Scientist: How does a small protein cover a broad, greasy surface while satisfying the charges around its rim? That is the problem at this site on MraZ, a transcriptional regulator from Chlorobium luteolum.

The target is: MAGFIGKEKHAVDEKGRLMIPARFRRKFPETSGSLASKKEPASLYVMKSPDSSLELYLPDVWEEMARTISALSDFHPDERLLKTLMYESLEMVELDRQGRIPLSREFLDHAGITRDVVIIGADTKMIVWEPGRLSEVLEGSSGRFAALAGRYF

The starting minibinder, 66 residues long, is: SMLEKLKKMTASELVELAARMARDEVAEEVEERGGLGNVSDEEIEEMYYYYLDYFFYELLSILYSQ

Predicted structure:
Amino acid sequence: MAGFIGKEKHAVDEKGRLMIPARFRRKFPETSGSLASKKEPASLYVMKSPDSSLELYLPDVWEEMARTISALSDFHPDERLLKTLMYESLEMVELDRQGRIPLSREFLDHAGITRDVVIIGADTKMIVWEPGRLSEVLEGSSGRFAALAGRYF
Amino acid sequence: SMLEKLKKMTASELVELAARMARDEVAEEVEERGGLGNVSDEEIEEMYYYYLDYFFYELLSILYSQ
Repeated sequence: MAGFIGKEKHAVDEKGRLMIPARFRRKFPETSGSLASKKEPASLYVMKSPDSSLELYLPDVWEEMARTISALSDFHPDERLLKTLMYESLEMVELDRQGRIPLSREFLDHAGITRDVVIIGADTKMIVWEPGRLSEVLEGSSGRFAALAGRYF
Repeated sequence: SMLEKLKKMTASELVELAARMARDEVAEEVEERGGLGNVSDEEIEEMYYYYLDYFFYELLSILYSQ
């Protein structure tokens, strides 16, 4: 199981490619083969988060999430909308030989990324932030989910 | 625990929970703006769907970020 931990500063290149840190790539499942030993390219799923970050998932984690999303009803207005938004916000990308993924302009614009990024390991996913937006979130929102948990559970 | 309760929920139950969170958040934001007279129905609907998406995404993130 992946255990992405750590924070690294990186940059998107002129072609919109982002290097996945080597220490995160070493956590990719061996049963899919290491990136260096696979005949097929390694893949990641990139999602546009509502909080204006990008989240990167390994395929096995995404497949679990996708089972929940696909179970949403096409006949319930909220469920139908969420299903559309989740799949519209998603793209599968392949790592190149140097371990870079392409990020489309749509995804870069969503996250406000022109060049600089911070990549954060969050256990089963990696999160890509524009550094200024990350700073704003860290200053403004600590503890919010714990408060919500107390209210709703 | 919260995670254990979430793991037992169907997809529809997760959406209903996210919808409840969204409605509460919209009510708080409307009050911060000075009450219903200061927001249009269209703005309320836009806020609701933004928070519905936000909270549903957060619930999925909790479930699958173990």

Colleague: The binder's third helix lies along target leucines and methionines, while its first two helices meet the target's aromatic tail. All structures here are computer models, and all binding effects are predicted from them rather than measured.

Scientist: The first step makes three binder replacements: Y49D, Y54E and S61N. The tyrosines rest against target L81 and P50, respectively, and the serine hydrogen-bonds to target K125. What happens?

Colleague: Predicted binding is far weaker, so the start remains our baseline, the best design so far. No reliable pose emerges to show which replacement is responsible.

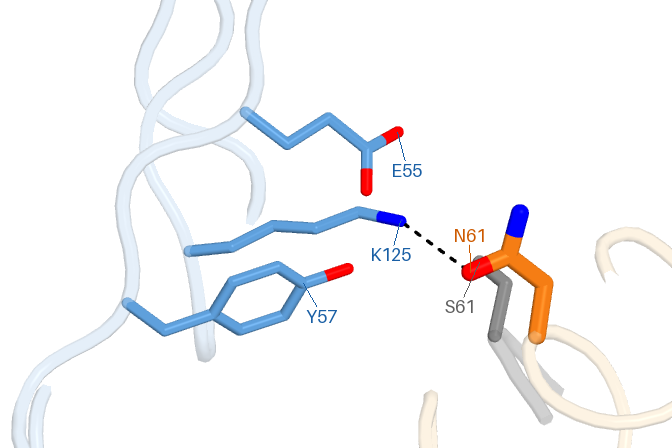
S61N beside target E55, Y57 and K125, with the old side chain gray, the new one orange and target residues blue. Here and below, any dashes link polar atoms that lie close in one sampled model; only those that persist from model to model count as bonds in the text.

Scientist: Suppose Y49D and Y54E come with Y57F instead. Binder Y57 lies against target M47, S49, P50, E55 and M86, and hydrogen-bonds to target E55 and Y57.

Colleague: That comes out ahead in the prediction and becomes the baseline. D49 still touches target L81, E54 forms a salt bridge with target R144, and F57 keeps much of the packing without the hydrogen bonds. The new charge pair may help, but no replacement is isolated.

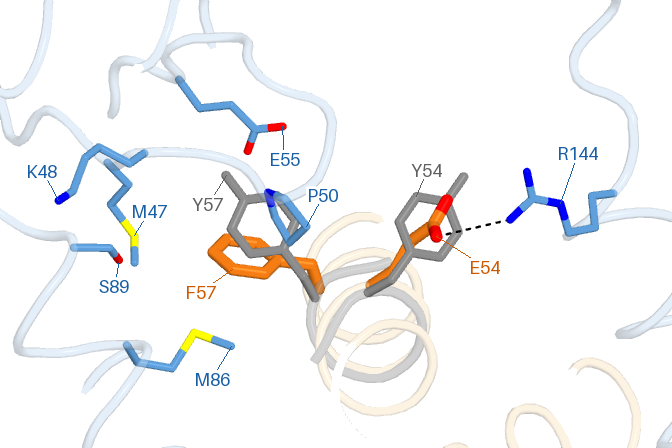
Y57F and Y54E with target M47, P50, E55, M86 and R144.

Scientist: What about R20I, D24I, F56V and Y64K? R20 and D24 hydrogen-bond to target Y152, and F56 touches target L72, L82 and M86. Y64 rests on target E64 and M65, bonding to T68 and, through backbone, T124.

Colleague: This design is far less likely to bind, by the model, and cannot be placed with confidence. Losing two aromatic rings and several polar links together probably removes too much support.

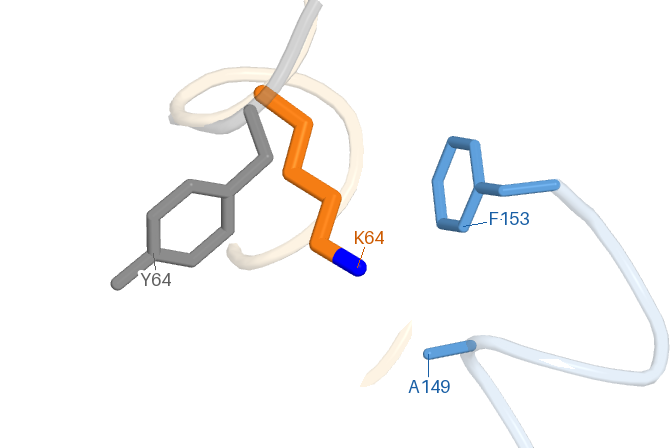
Y64K near target A149 and F153, with the old binder laid onto the new pose.

Scientist: Next come R20K, D53Y, F57R and E58S. On the target, R20 touches Y152, D53 touches L85, F57 sits among M47, P50 and M86, and E58 meets F145.

Colleague: Predicted affinity is about unchanged, and the baseline stays. Y53 spreads across target P50, L82, L85 and M86, while R57 pairs with target E55. Gains might be offset by the cost of partly burying arginine, but the contacts don't settle it.

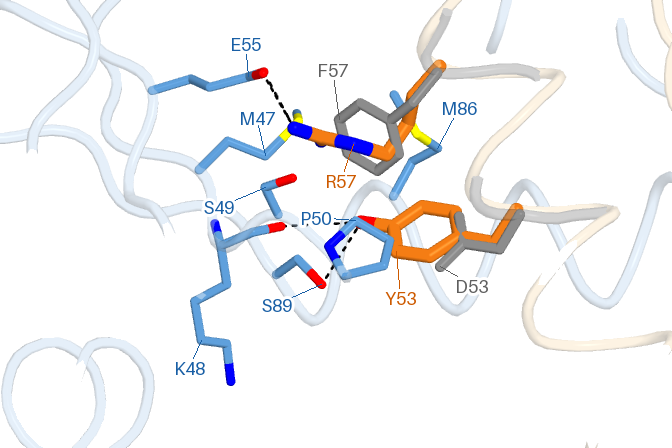
F57R and D53Y with target M47, K48, P50, E55, M86 and S89.

Scientist: And S65N alone? That serine, just beyond the third helix, only grazes target D123 and T124.

Colleague: It comes out about level in the prediction and isn't kept. Asparagine hydrogen-bonds to the target backbone at A122, T124 and K125, but such bonds may merely replace those with water.

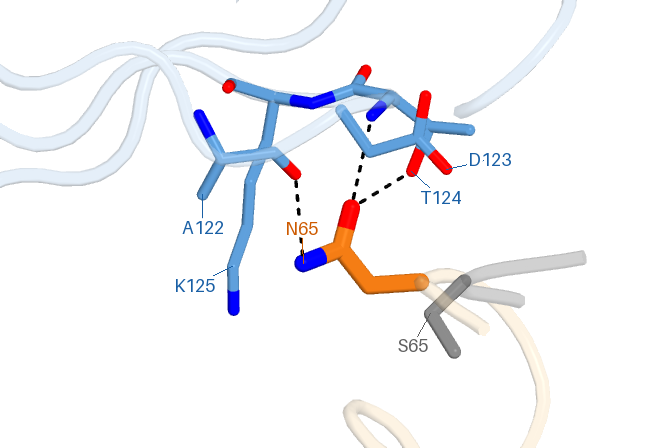
S65N beside target A122, D123, T124 and K125.

Scientist: What does D24W do, at the second-helix aspartate that bonds to target Y152?

Colleague: Predicted affinity decreases. Tryptophan leans on target L148 and R151, but both its position and binder R20 lose their hydrogen bonds to Y152. This edge seems to suit a small polar group better than a bulky ring.

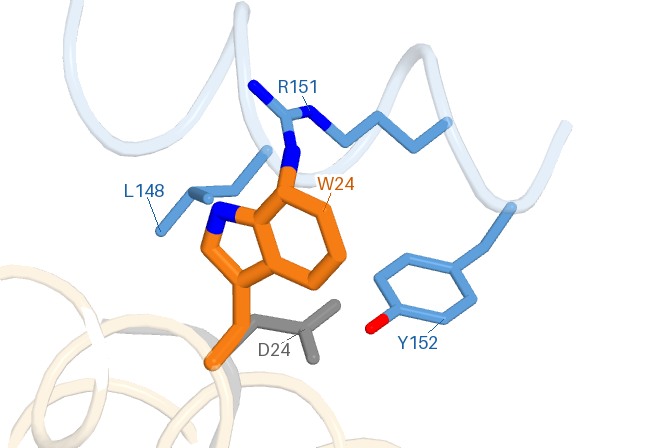
D24W with target L148, R151 and Y152.

Scientist: Consider E25M, D49Y, E54K and Y64H. Both glutamates pair with target R144, D49 touches target L81, and Y64 meets target E64, M65 and T68.

Colleague: The result is a poorer predicted binder. Y49 and H64 preserve much of the local contact, but both salt bridges disappear, as does the bond from binder S61 to target K125. Removing the arginine's acidic partners is a plausible contributor.

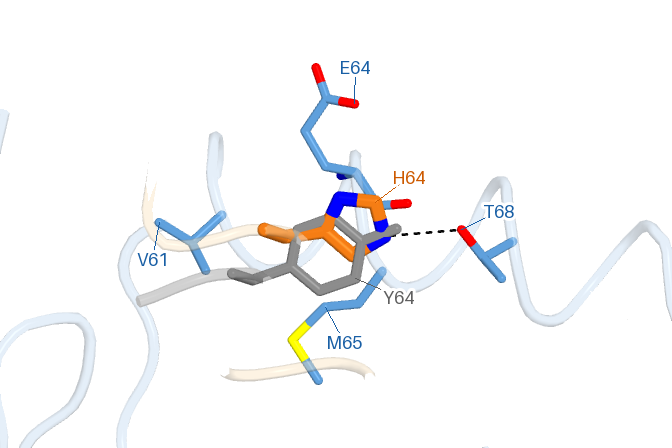
Y64H with target V61, E64, M65 and T68.

Scientist: How about Y64R by itself, exchanging the ring that rests on target E64 and M65 and bonds to T68?

Colleague: It falls far behind in the prediction. Arginine forms a salt bridge with target E55, but loses the T68 bond and approaches positively charged target K125. Repulsion and the missing ring probably outweigh the new pairing.

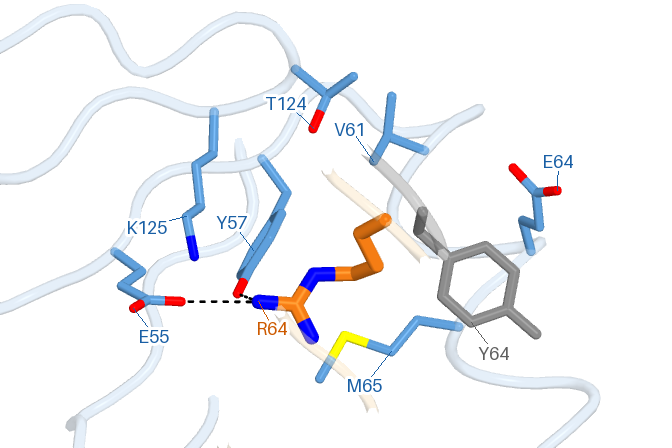
Y64R among target E55, Y57, E64, M65, T124 and K125.

Scientist: Now take E25M, E45R and D53F. E25 pairs with target R144 and touches L148, E45 has no steady partner, and D53 touches target L85.

Colleague: Predicted binding is weaker. F53 covers target P50, L82, L85 and M86, and R45 pairs with target D78. M25 cannot form a salt bridge, although binder E28 and E32 take up target R144. A few other contacts slip, but none clearly explains the decline.

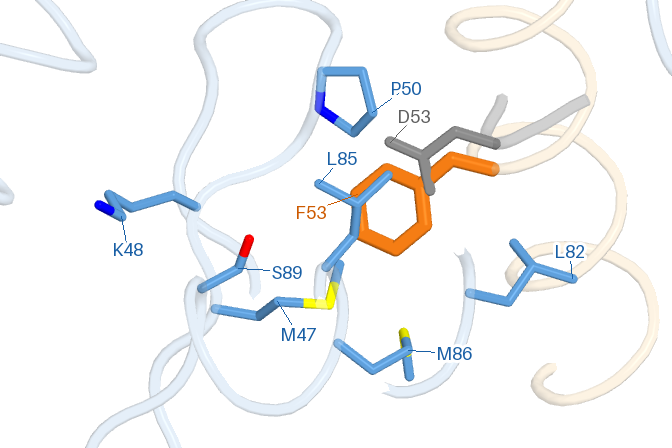
D53F with target M47, P50, L82, L85 and M86.

Scientist: What follows from V15R, E25N, L60S and Y64N? V15 touches target E79 and L82, and E25 pairs with target R144. L60 and Y64 cover the target helix bearing M65 and T68.

Colleague: Predicted affinity decreases sharply, and the binder adopts a different pose. R15 pairs with target D123, S60 bonds to the backbone of target G6 and G121, and both asparagines make little contact. Stripping three hydrophobic side chains likely undermines the original fit.

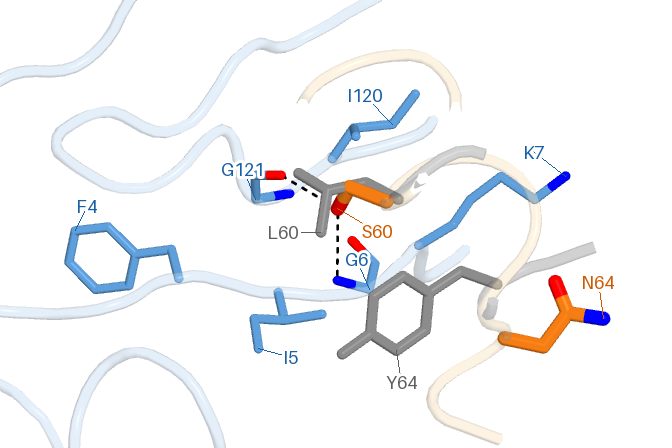
L60S and Y64N near target G6, K7 and G121, with the old binder laid onto the new pose.

Scientist: And R20E, E25M, V30I and Q66N? R20 meets target Y152, E25 pairs with target R144, V30 has no lasting contact, and Q66 brushes target M1 and T124.

Colleague: By the model it is about as likely to bind, so the baseline holds. E20 keeps the packing and backbone bond with target Y152, suggesting charge matters little there. M25 keeps its packing, and the loss of its salt bridge appears tolerable in this combination.

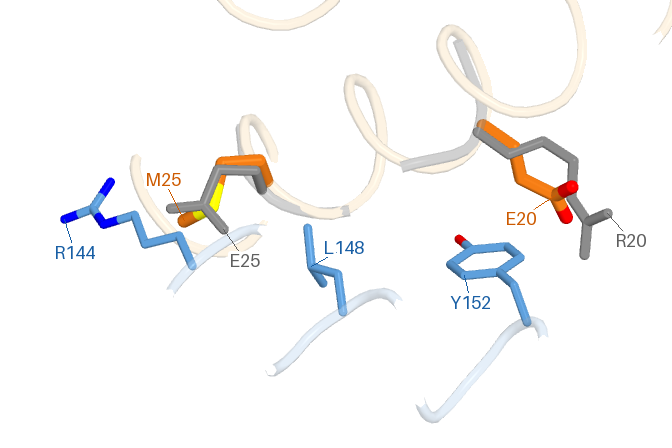
E25M and R20E with target R144, L148 and Y152.

Scientist: Another step combines K5M, V15R, S61D and Y64L. K5 touches target F153, V15 meets target E79 and L82, and S61 and Y64 bond to target K125 and T68, respectively.

Colleague: It is a much poorer predicted binder, with no trustworthy pose. The cause can't be separated out, though positions 15, 61 and 64 all figure in earlier large setbacks.

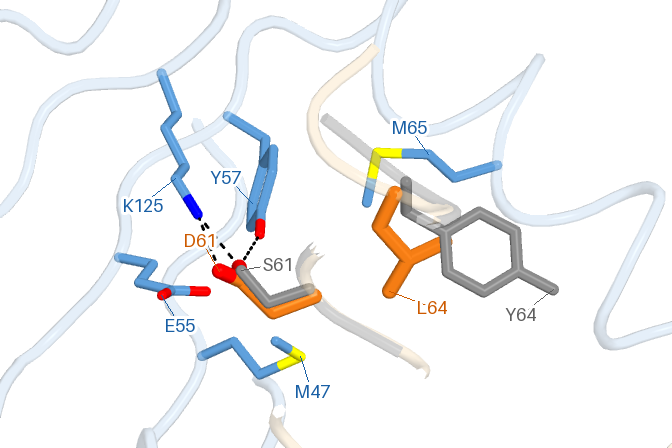
Y64L and S61D near target E55, Y57, M65 and K125, with the old binder laid onto the new pose.

Scientist: What of R20S, Y50F, D53F and S65N? R20 contacts target Y152 and D53 target L85, while Y50 skims target P50 and S65 skims target D123 and T124.

Colleague: Predicted binding is stronger, and all four enter the baseline. S20 retains the Y152 contacts, F50 stays peripheral, F53 covers target P50, L82, L85 and M86, and N65 bonds to target T124. A ring plausibly suits that greasy patch better than aspartate. Still, earlier combinations with a ring there bring no gain, so D53F can't take sole credit.

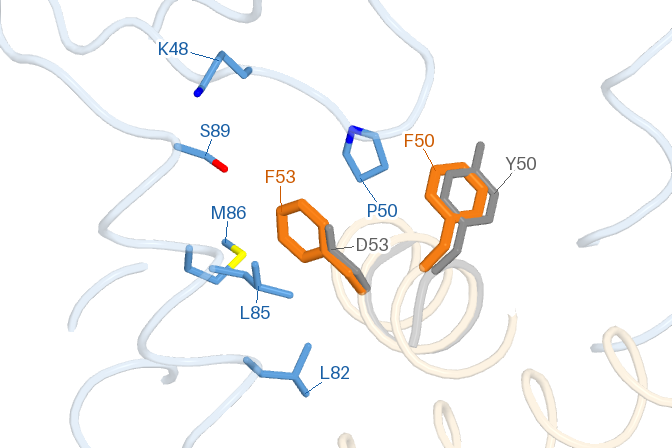
D53F and Y50F with target P50, L82, L85 and M86.

Scientist: And F57Y? The phenylalanine now lies against target M47, S49, P50, E55 and M86.

Colleague: Predicted affinity increases, and the replacement is kept. Tyrosine preserves that packing and restores hydrogen bonds to target E55 and Y57, so its hydroxyl likely satisfies polar groups beside the ring. The earlier step containing Y57F may have gained despite that replacement.

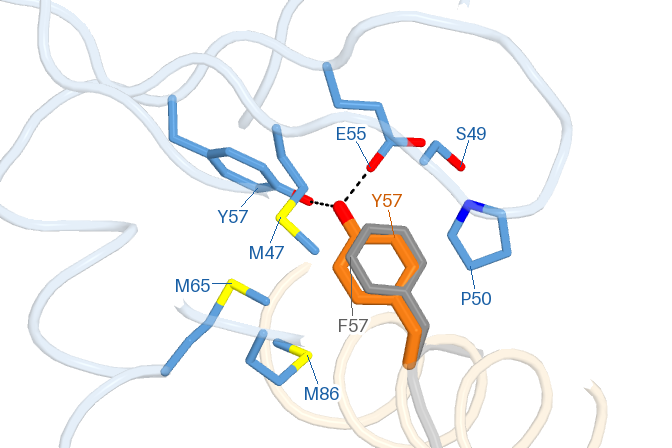
F57Y with target M47, S49, P50, E55, Y57 and M86.

Scientist: Which design is best overall?

Colleague: This latest one, which comes out far ahead of the start in the prediction and has a confidently modelled interface. It carries R20S, Y49D, Y50F, D53F, Y54E and S65N, with tyrosine back at 57.

Its sequence is: SMLEKLKKMTASELVELAASMARDEVAEEVEERGGLGNVSDEEIEEMYDFYLFEFFYELLSILYNQ

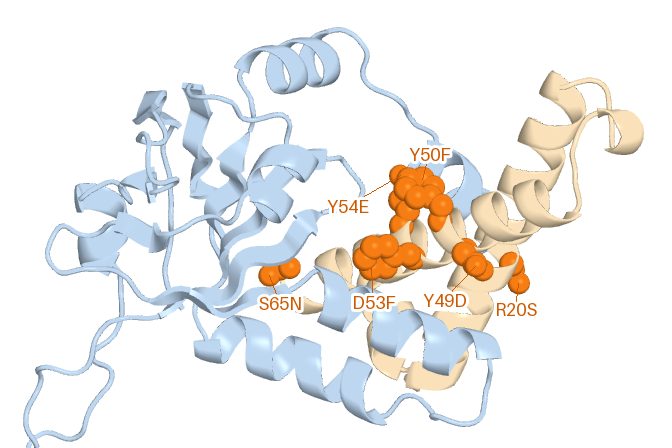
The final complex, with the target pale blue, the binder pale orange and side chains that differ from the start as orange spheres.

Scientist: So what does this target want from a binder?

Colleague: The predictions favor a hydrophobic face on the third helix, with binder L52, F53, F56 and L60 covering the target's leucine-rich surface, supported by V15. They favor tyrosines at 57 and 64, where a ring packs and a hydroxyl finds a partner. These two choices have support from single replacements.

Around the target's Y152 and F153, the models keep nonpolar binder M2, L6, L17 and M21, with a small polar residue at 24. Acidic side chains near target R144 appear suitable, while binder position 20 seems permissive.

The predictions argue against arginine at 64 and tryptophan at 24. Less directly, they discourage replacing binder S61 or making 15 and 60 polar. An added hydrogen bond or salt bridge does not by itself ensure stronger predicted binding.